Scientist: What is the starting design, and how does it sit on its target, the bacterial CRISPR-associated endoribonuclease Cas2?

Target: MWILAIYDICEPRRLNRVAKILKDYGYRVQKSKFEIEVSDRSFAELRTRIAGVIEDSVDGVKYIPLCDRCRGKTEIIGLGRYVDPDHEFVIV

Starting antibody Fv: VH: QVQLVQSGAEVKKPGASVKVSCKAFGYGFTIDFIHWVRQAPGQGLEWVGWIIIVLDNTRYAQKFQGRVTMTRDTSISTAYMELSRLRSDDTAVYYCARLLYVNDDYEISWGQGTMVTVSS VL: DIQMTQSPSSVSASVGDRVTIACQASQYINNKLNWYQQRPGKAPQLLIYKASNLESGVPSRFSGSGSGTDFTLTINSLQPEDFATYYCQQMLISRWTFGGGTKLEIK

The predicted pose of the binder on its target:
């Protein structure tokens, strides 16, 4: 299943750790936003890994399920794209 | 189906330490949280902290920071909570509780509790 | 921290009665609220998770409702085994906090 992960992390070290974890499951689409593809088991794993690194009294993570229809209707505009130095490809 | 079995009751003097164990039966520990929660006689439930077994990450309530240590031994599917510099107001039943995320849900299972009595 | 306020602190009721227990969070917790039953000398037992979902094996006379900050546990047609203490608990953040409890006593 596909999920849009949106996060707001107050401290730079935790922010980088959250991003590193999310890279194991998907790719960055914007600053602090990842599209991830997970099974039920790998989503449980992801939730636990993220919970272990955030300070949930001040940090937040939102997981939004994306159905195939919703992903197919996603519209991209503008020339701005985020290029993560650790990625070989950027999907346009 | 996961059963948590805790170590037996303990009687301690003020200033001592206690180490309570929590052994999992069924599936071994994986990506679980083990929470520790205590209940003084006639009182409500108070969160002490958690450990994420596979990551060896811990978080403690501020009240216990500096006095509590949570560890695990994955080879015997056992989590531990150690509380030091005991006081009479640490007298309580100490529970372990397993939290496992399952899809967009979760499962919570509780141990039977361990009575810790601190008396002079 | 998220404070959980539970009311009433105790209730006297008879077998067959309908009982309602309230729980209020100090901040928005969405539906991240559990209800527990605790019998004397026993560990807490999960009754309701995510505000309204019955745990497996829990009788249908138990129900939960609410979202945001205000939550309710309802027990329809009380049975003798329902006389216990009930706790609400938030799970929005990993530092669990519990309500003060509601002791349900036989009248």
């Amino acid at each position: 299943m596909w999920i849009l992960a949106i996060y707001d992390i107050c401290e730079p070290r935790r922010l980088n750790r959250v991003a590193k974890i999310l890279k194991d499951y998907g790719y960055r689409v914007q600053k602090s936003k990842f599209e991830i593809e997970v099974s039920d088991r790998s989503f449980a794993e992801l939730r636990t890994r993220i919970a272990g690194v955030i300070e949930d009294s001040v940090d937040g993570v939102k997981y939004i399920p994306l159905c195939d229809r919703c992903r197919g209707k996603t519209e991209i505009i503008g020339l701005g794209r985020y290029v993560d130095p650790d990625h070989e490809f950027v999907i346009v | 189906q996961v059963q948590l079995v805790q170590s037996g009751a303990e009687v301690k003097k003020p200033g001592a330490s206690v180490k309570v164990s929590c052994k999992a039966f069924g599936y071994g520990f994986t990506i679980d949280f083990i929470h520790w929660v205590r209940q003084a006689p006639g009182q409500g439930l108070e969160w002490v902290g958690w450990i994420i077994i596979v990551l060896d990450n811990t978080r403690y309530a501020q009240k216990f920071q500096g006095r509590v240590t949570m560890t695990r031994d994955t080879s015997i599917s056992t989590a531990y909570m150690e509380l030091s510099r005991l006081r009479s107001d640490d007298t309580a039943v100490y529970y372990c509780a397993r939290l496992l995320y399952v899809n967009d849900d979760y499962e919570i299972s509780w141990g039977q509790g361990t009575m810790v009595t601190v008396s002079s | 921290d998220i404070q959980m306020t539970q009311s009433p602190s105790s209730v006297s009721a008879s077998v067959g009665d309908r009982v309602t227990i309230a729980c209020q969070a100090s901040q928005y917790i969405n539906n991240k609220l559990n209800w527990y039953q605790q019998r004397p000398g026993k560990a807490p037992q999960l009754l309701i998770y995510k505000a309204s979902n019955l745990e497996s094996g829990v009788p249908s006379r138990f129900s939960g409702s609410g979202s945001g900050t205000d939550f309710t546990l309802t027990i329809n047609s009380l049975q003798p085994e329902d006389f216990a203490t009930y706790y609400c608990q938030q799970m929005l953040i990993s530092r669990w906090t519990f309500g003060g409890g509601t002791k349900l006593e036989i009248k």

Colleague: All structures and binding effects here are computed, not measured. H: and L: mark the antibody's heavy and light chains, unprefixed residues are the target's, and numbering is sequential along each chain.

The heavy chain lies along a target helix. H:I31, H:F33 and H:I52 meet T48, H:L55 meets R49, and H:Y101 covers A44 and R47. H:N57 and H:R59 hydrogen-bond to the backbone of G52 and I54, while L:I93 and L:S94 hold loop residue D56.

Scientist: With H:F33H and H:Y101E, is binding tightened or loosened?

Colleague: Loosened, by prediction. The original rings rest on T48, A44 and R47, but this design cannot be placed reliably, so lost packing is only a possible cause.

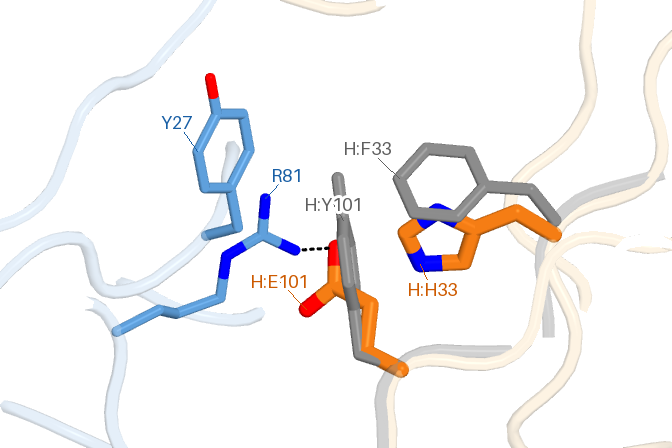
H:Y101E and H:F33H with target Y27 and R81, old binder overlaid on the new pose (old side chains gray, new orange, target blue). These views use one predicted model apiece and draw its polar contacts as dashes; the text goes by what most predictions agree on, which may be fewer bonds.

Scientist: Does H:D104F outperform the parent sequence, our best so far?

Colleague: Yes, predicted binding is far better, and it becomes the parent sequence. In CDR-H3, the aspartate only grazes R47, whereas phenylalanine reaches I3, F43, Y63 and P65, although H:N103 leaves D40. That hydrophobic patch presumably prefers a nonpolar neighbor to a charge.

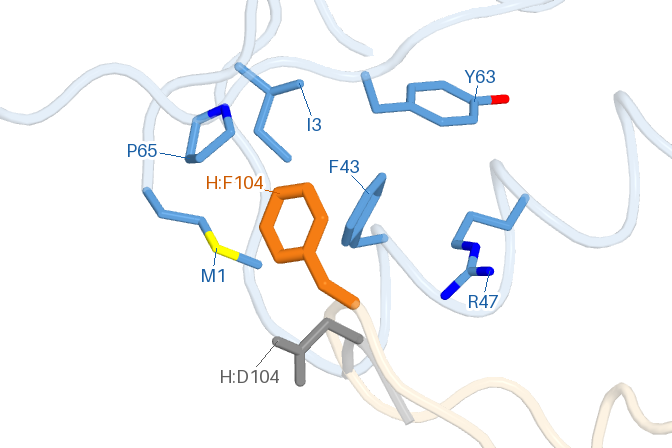
H:D104F with target I3, F43, Y63 and P65.

Scientist: Tell me whether H:I31Y with L:I93A affects binding.

Colleague: It doesn't appear to in the model. Tyrosine adds packing on T48 and R49 while keeping the backbone hydrogen bond to T48, and alanine still reaches D56. The extra contact brings no evident benefit.

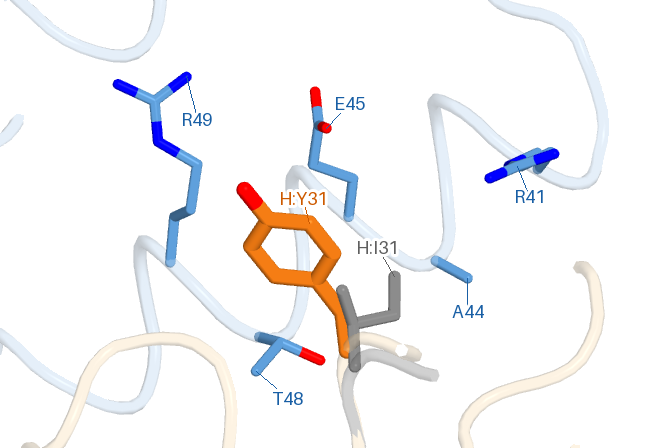
H:I31Y with target E45, T48 and R49.

Scientist: In your view, do H:W50V and H:L55D make the antibody stick better?

Colleague: No, predicted binding worsens. Valine loses tryptophan's faint contact with A51 and G52, and aspartate only brushes R49, where leucine packs. Lost nonpolar contact in CDR-H2 may be the cost, through either replacement.

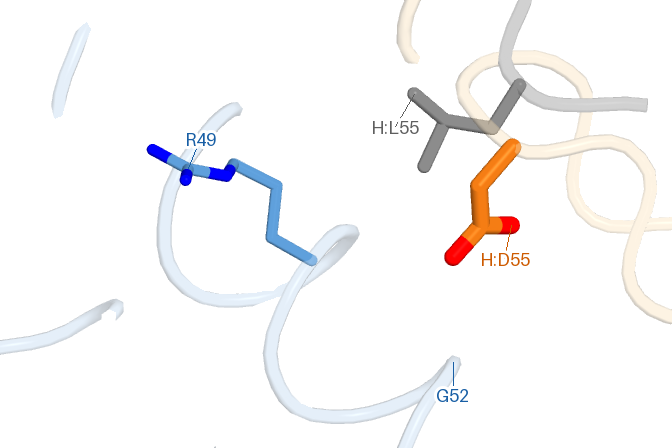
H:L55D with target R49 and G52.

Scientist: True or false: H:Y101F with L:L92N would boost affinity.

Colleague: False; computed affinity stays level. Phenylalanine covers A44, R47 and T48 just as tyrosine does, suggesting the hydroxyl is dispensable. Neither residue at L:92 touches the target consistently.

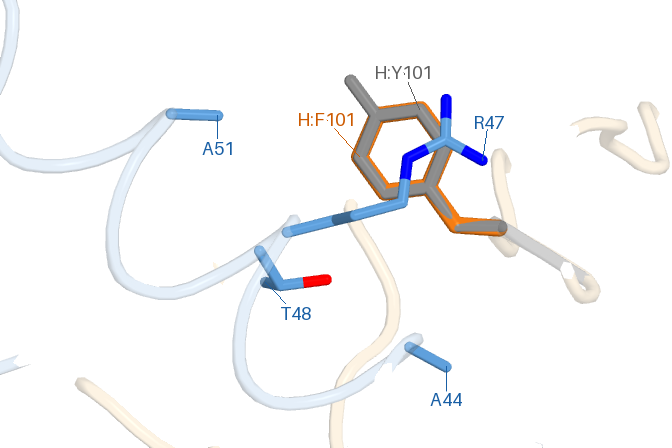
H:Y101F with target A44, R47 and T48.

Scientist: Would H:Y101D with L:I93L bind better or worse than the parent sequence?

Colleague: Far worse, as modelled. Leucine still meets D56, but aspartate trades the ring's packing for a salt bridge to R47. H:N103 also loses its bond to R47, and H:F104 loses I3 and P65. A charge pair seemingly cannot make up for a well-seated loop.

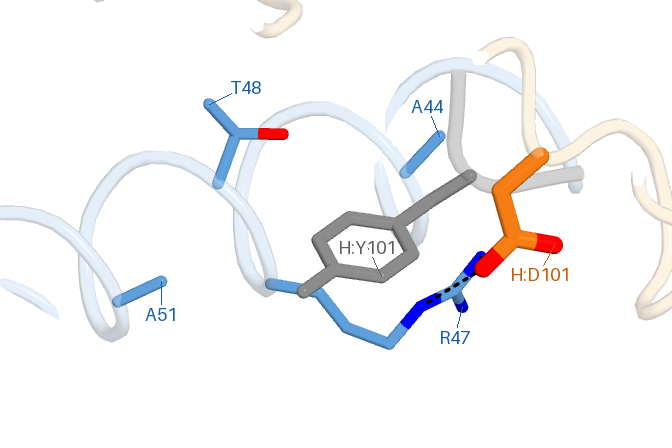
H:Y101D with target A44, R47 and T48.

Scientist: Do H:N103I and H:D105E tighten or loosen binding?

Colleague: They loosen it greatly, by prediction. Isoleucine gains M1 and D40, but glutamate lacks the backbone hydrogen bond from H:D105 to R47, and H:Y101 slips off A44 and T48. The pair may unsettle CDR-H3.

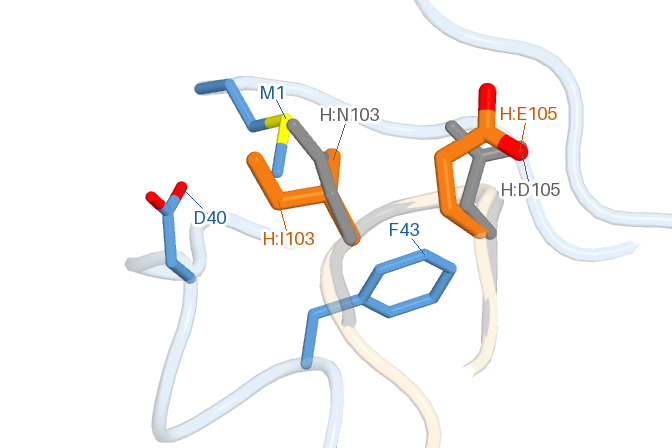
H:N103I and H:D105E with target M1, D40 and F43.

Scientist: Does the design with H:N103G and L:I93V outperform the parent sequence?

Colleague: No, they are predicted to perform alike. The bond from H:103 to R47 uses the antibody's backbone, so even glycine keeps it, and valine still lies against D56.

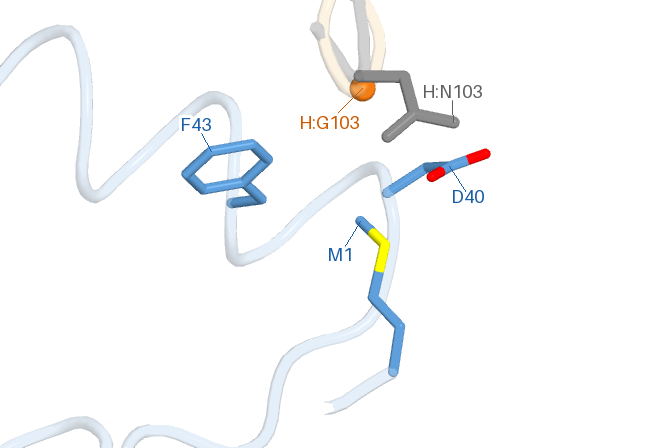
H:N103G with target M1, D40 and F43.

Scientist: Tell me whether H:I31V with L:I93Y changes binding.

Colleague: Not noticeably, in the model. Valine adds A44, tyrosine adds S57, and L:R95 gains a salt bridge and a backbone hydrogen bond to D56. These gains don't explain the level result.

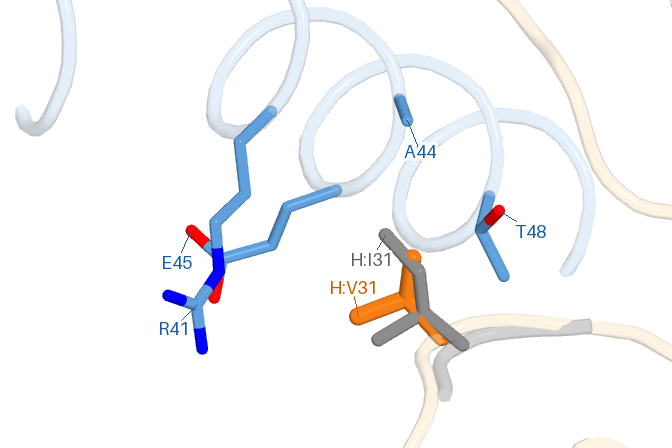
H:I31V with target A44, E45 and T48.

Scientist: Would you say H:N103Y makes it stick better?

Colleague: No, expected binding stays roughly where it is. Tyrosine adds contact with M1 and keeps the backbone bond to R47, so the side chain seems secondary here.

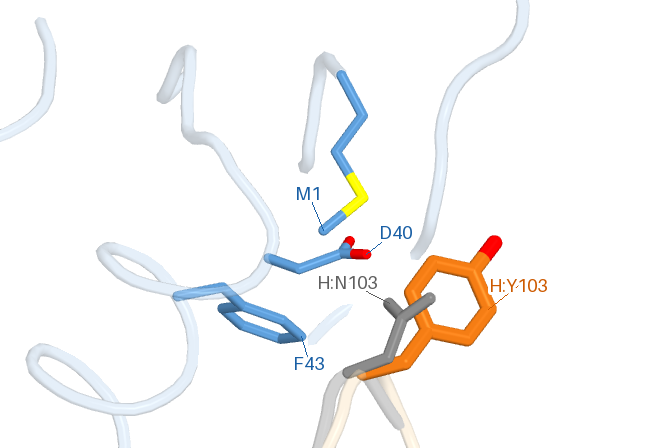
H:N103Y with target M1, D40 and F43.

Scientist: True or false: H:R59E with H:D105W would raise affinity.

Colleague: False; predicted affinity falls sharply. In the parent sequence, H:R59 bonds to the G52 backbone and H:D105 to R47. Glutamate might be repelled by the nearby acidic loop, but no trustworthy pose emerges, and either replacement could be responsible.

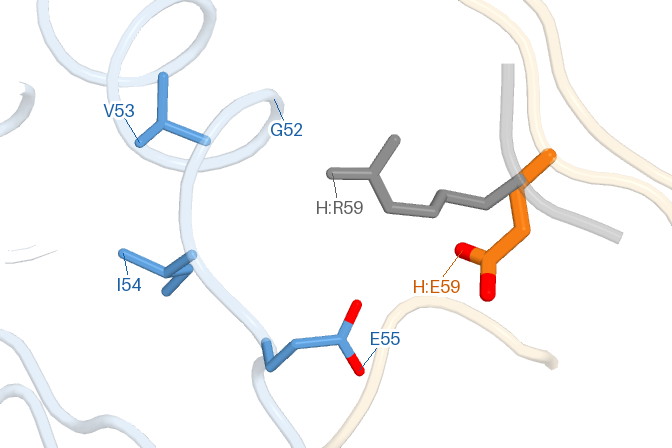
H:R59E with target G52, I54 and E55.

Scientist: Would H:N57R with H:Y101W bind better or worse?

Colleague: Neither; modelled binding is about the same. Arginine keeps the bond to the G52 backbone, and tryptophan covers A44 and R47 but not T48. H:N103 gains packing while H:I31, H:I52 and H:L55 lose some, perhaps an even trade.

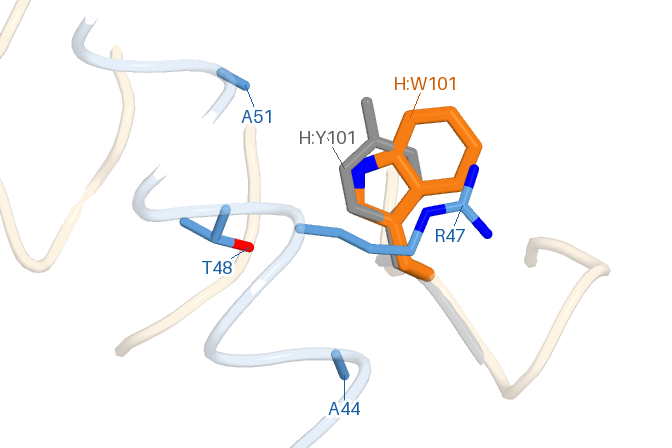
H:Y101W with target A44, R47 and T48.

Scientist: With H:T30D and H:Y101F, is binding tightened or loosened?

Colleague: Tightened, by prediction, and both join the parent sequence. In CDR-H1, threonine has no lasting contact, whereas aspartate forms a salt bridge with R41, which H:I31 now touches too. Phenylalanine keeps tyrosine's contacts. The bridge plausibly contributes, though H:T30D never appears alone.

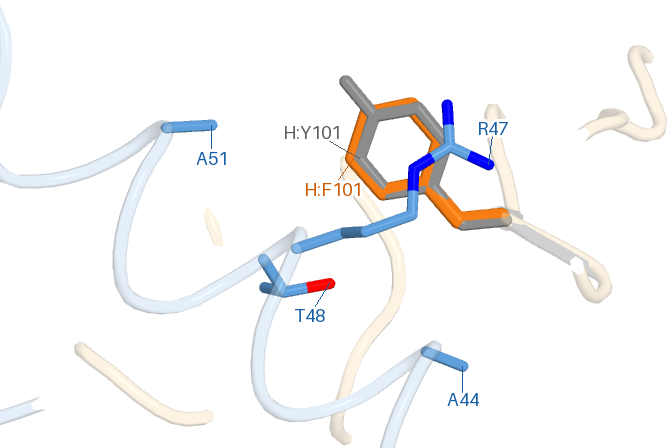
H:Y101F with target A44, R47 and T48.

Scientist: Does the design with H:D32S and H:I52N outperform that parent sequence?

Colleague: Yes, computed binding improves, and both carry forward. Serine brushes T48, where aspartate has no stable contact. Asparagine turns isoleucine's glancing contact into a hydrogen bond to the T48 backbone. H:V54 and H:L55 gain packing as H:I31 loses some. CDR-H2 may sit more snugly, but the two effects can't be separated.

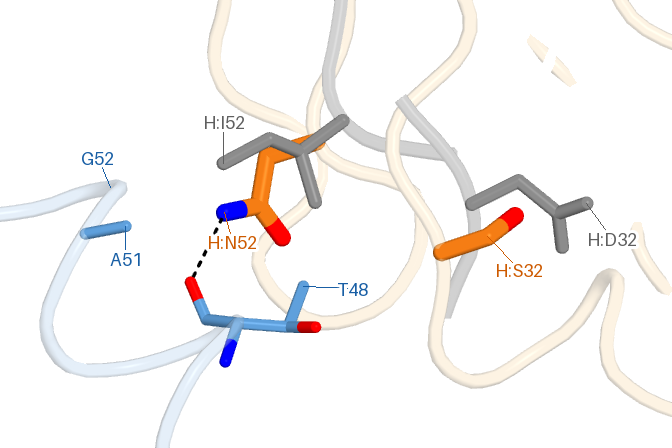
H:I52N and H:D32S with target T48, A51 and G52.

Scientist: Tell me whether H:R59K with H:F104V affects binding.

Colleague: It isn't predicted to. Lysine keeps arginine's salt bridge to E55 but loses its bond to I54, and valine retains only P65 of the hydrophobic patch. Removing aspartate from H:104 may therefore matter as much as adding a ring.

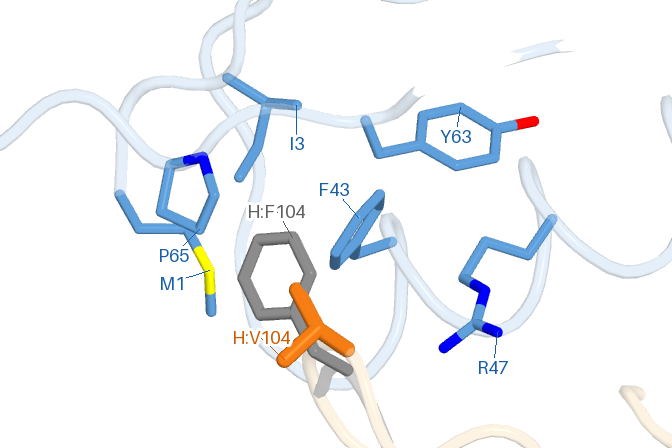
H:F104V with target I3, F43, Y63 and P65.

Scientist: What is your view of H:F101Y with H:N103D: does it stick better?

Colleague: No, modelled binding hardly moves. Either ring covers A44, R47 and T48, and aspartate preserves the backbone bond to R47.

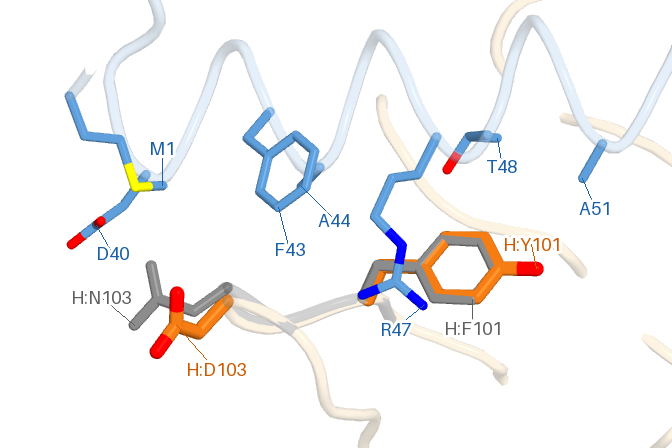
H:F101Y and H:N103D with target D40, A44, R47 and T48.

Scientist: True or false: H:Y27E would boost affinity.

Colleague: False; expected affinity stays level. Tyrosine only skims R41, and glutamate makes no dependable contact. An opposite charge in the vicinity apparently isn't enough.

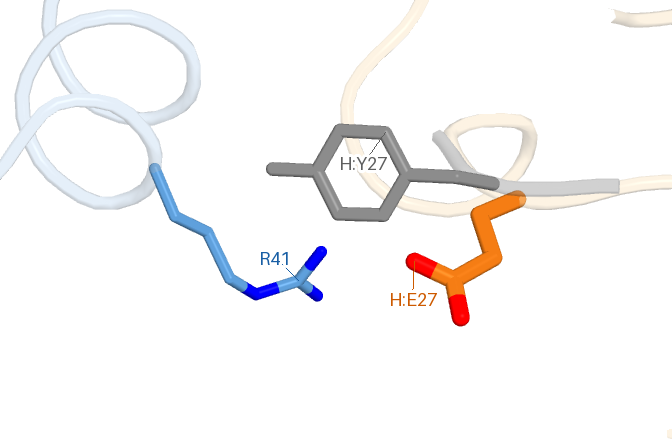
H:Y27E with target R41.

Scientist: Would H:F101D with H:F104Y bind better or worse than the parent sequence?

Colleague: Worse, by prediction. Aspartate pairs with R47 but gives up A44 and T48, while tyrosine meets F43 and R47 and leaves I3, Y63 and P65. H:N103 and H:D105 both lose their backbone bonds to R47, which suggests a displaced loop.

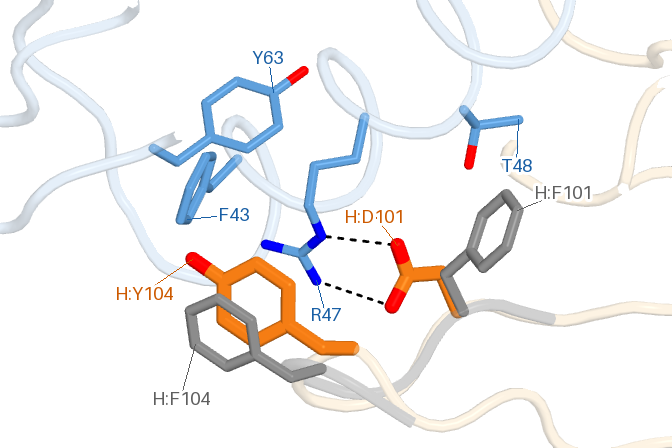
H:F104Y and H:F101D with target F43, R47, T48 and Y63, old binder overlaid on the new pose.

Scientist: Which design ranks highest overall?

Colleague: The one carrying H:T30D, H:D32S, H:I52N, H:Y101F and H:D104F. It is predicted to bind far better than the start, with a confidently modelled interface.

Its sequence: VH: QVQLVQSGAEVKKPGASVKVSCKAFGYGFDISFIHWVRQAPGQGLEWVGWINIVLDNTRYAQKFQGRVTMTRDTSISTAYMELSRLRSDDTAVYYCARLLFVNFDYEISWGQGTMVTVSS VL: DIQMTQSPSSVSASVGDRVTIACQASQYINNKLNWYQQRPGKAPQLLIYKASNLESGVPSRFSGSGSGTDFTLTINSLQPEDFATYYCQQMLISRWTFGGGTKLEIK

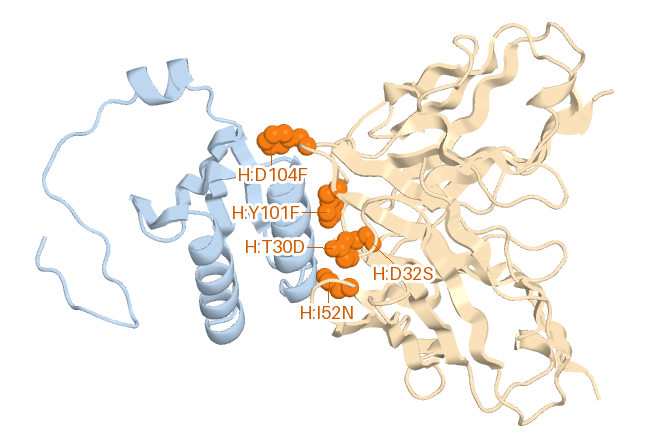
The final complex, with target pale blue, binder pale orange and side chains that differ from the start as orange spheres.

Scientist: So what does this target want from a binder?

Colleague: The predictions favor an aromatic ring at H:101 against A44, R47 and T48, and a nonpolar residue at H:104 facing the patch around P65. They favor keeping the backbone bonds to R47 from H:D105 and H:103, where several side chains serve.

Along the helix, the preferred design has an acid at H:30 for R41, serine at H:32 together with asparagine at H:52 for T48, and hydrophobic packing from H:F33, H:V54 and H:L55. At the acidic loop, it offers a positive H:59 to E55 and hydrogen bonds from L:S94 to D56. H:31 and L:93 tolerate varied sizes.

The predictions disfavor designs with acids at H:101, H:55 or H:59, or larger residues at H:105, though each of those warnings rests on paired replacements.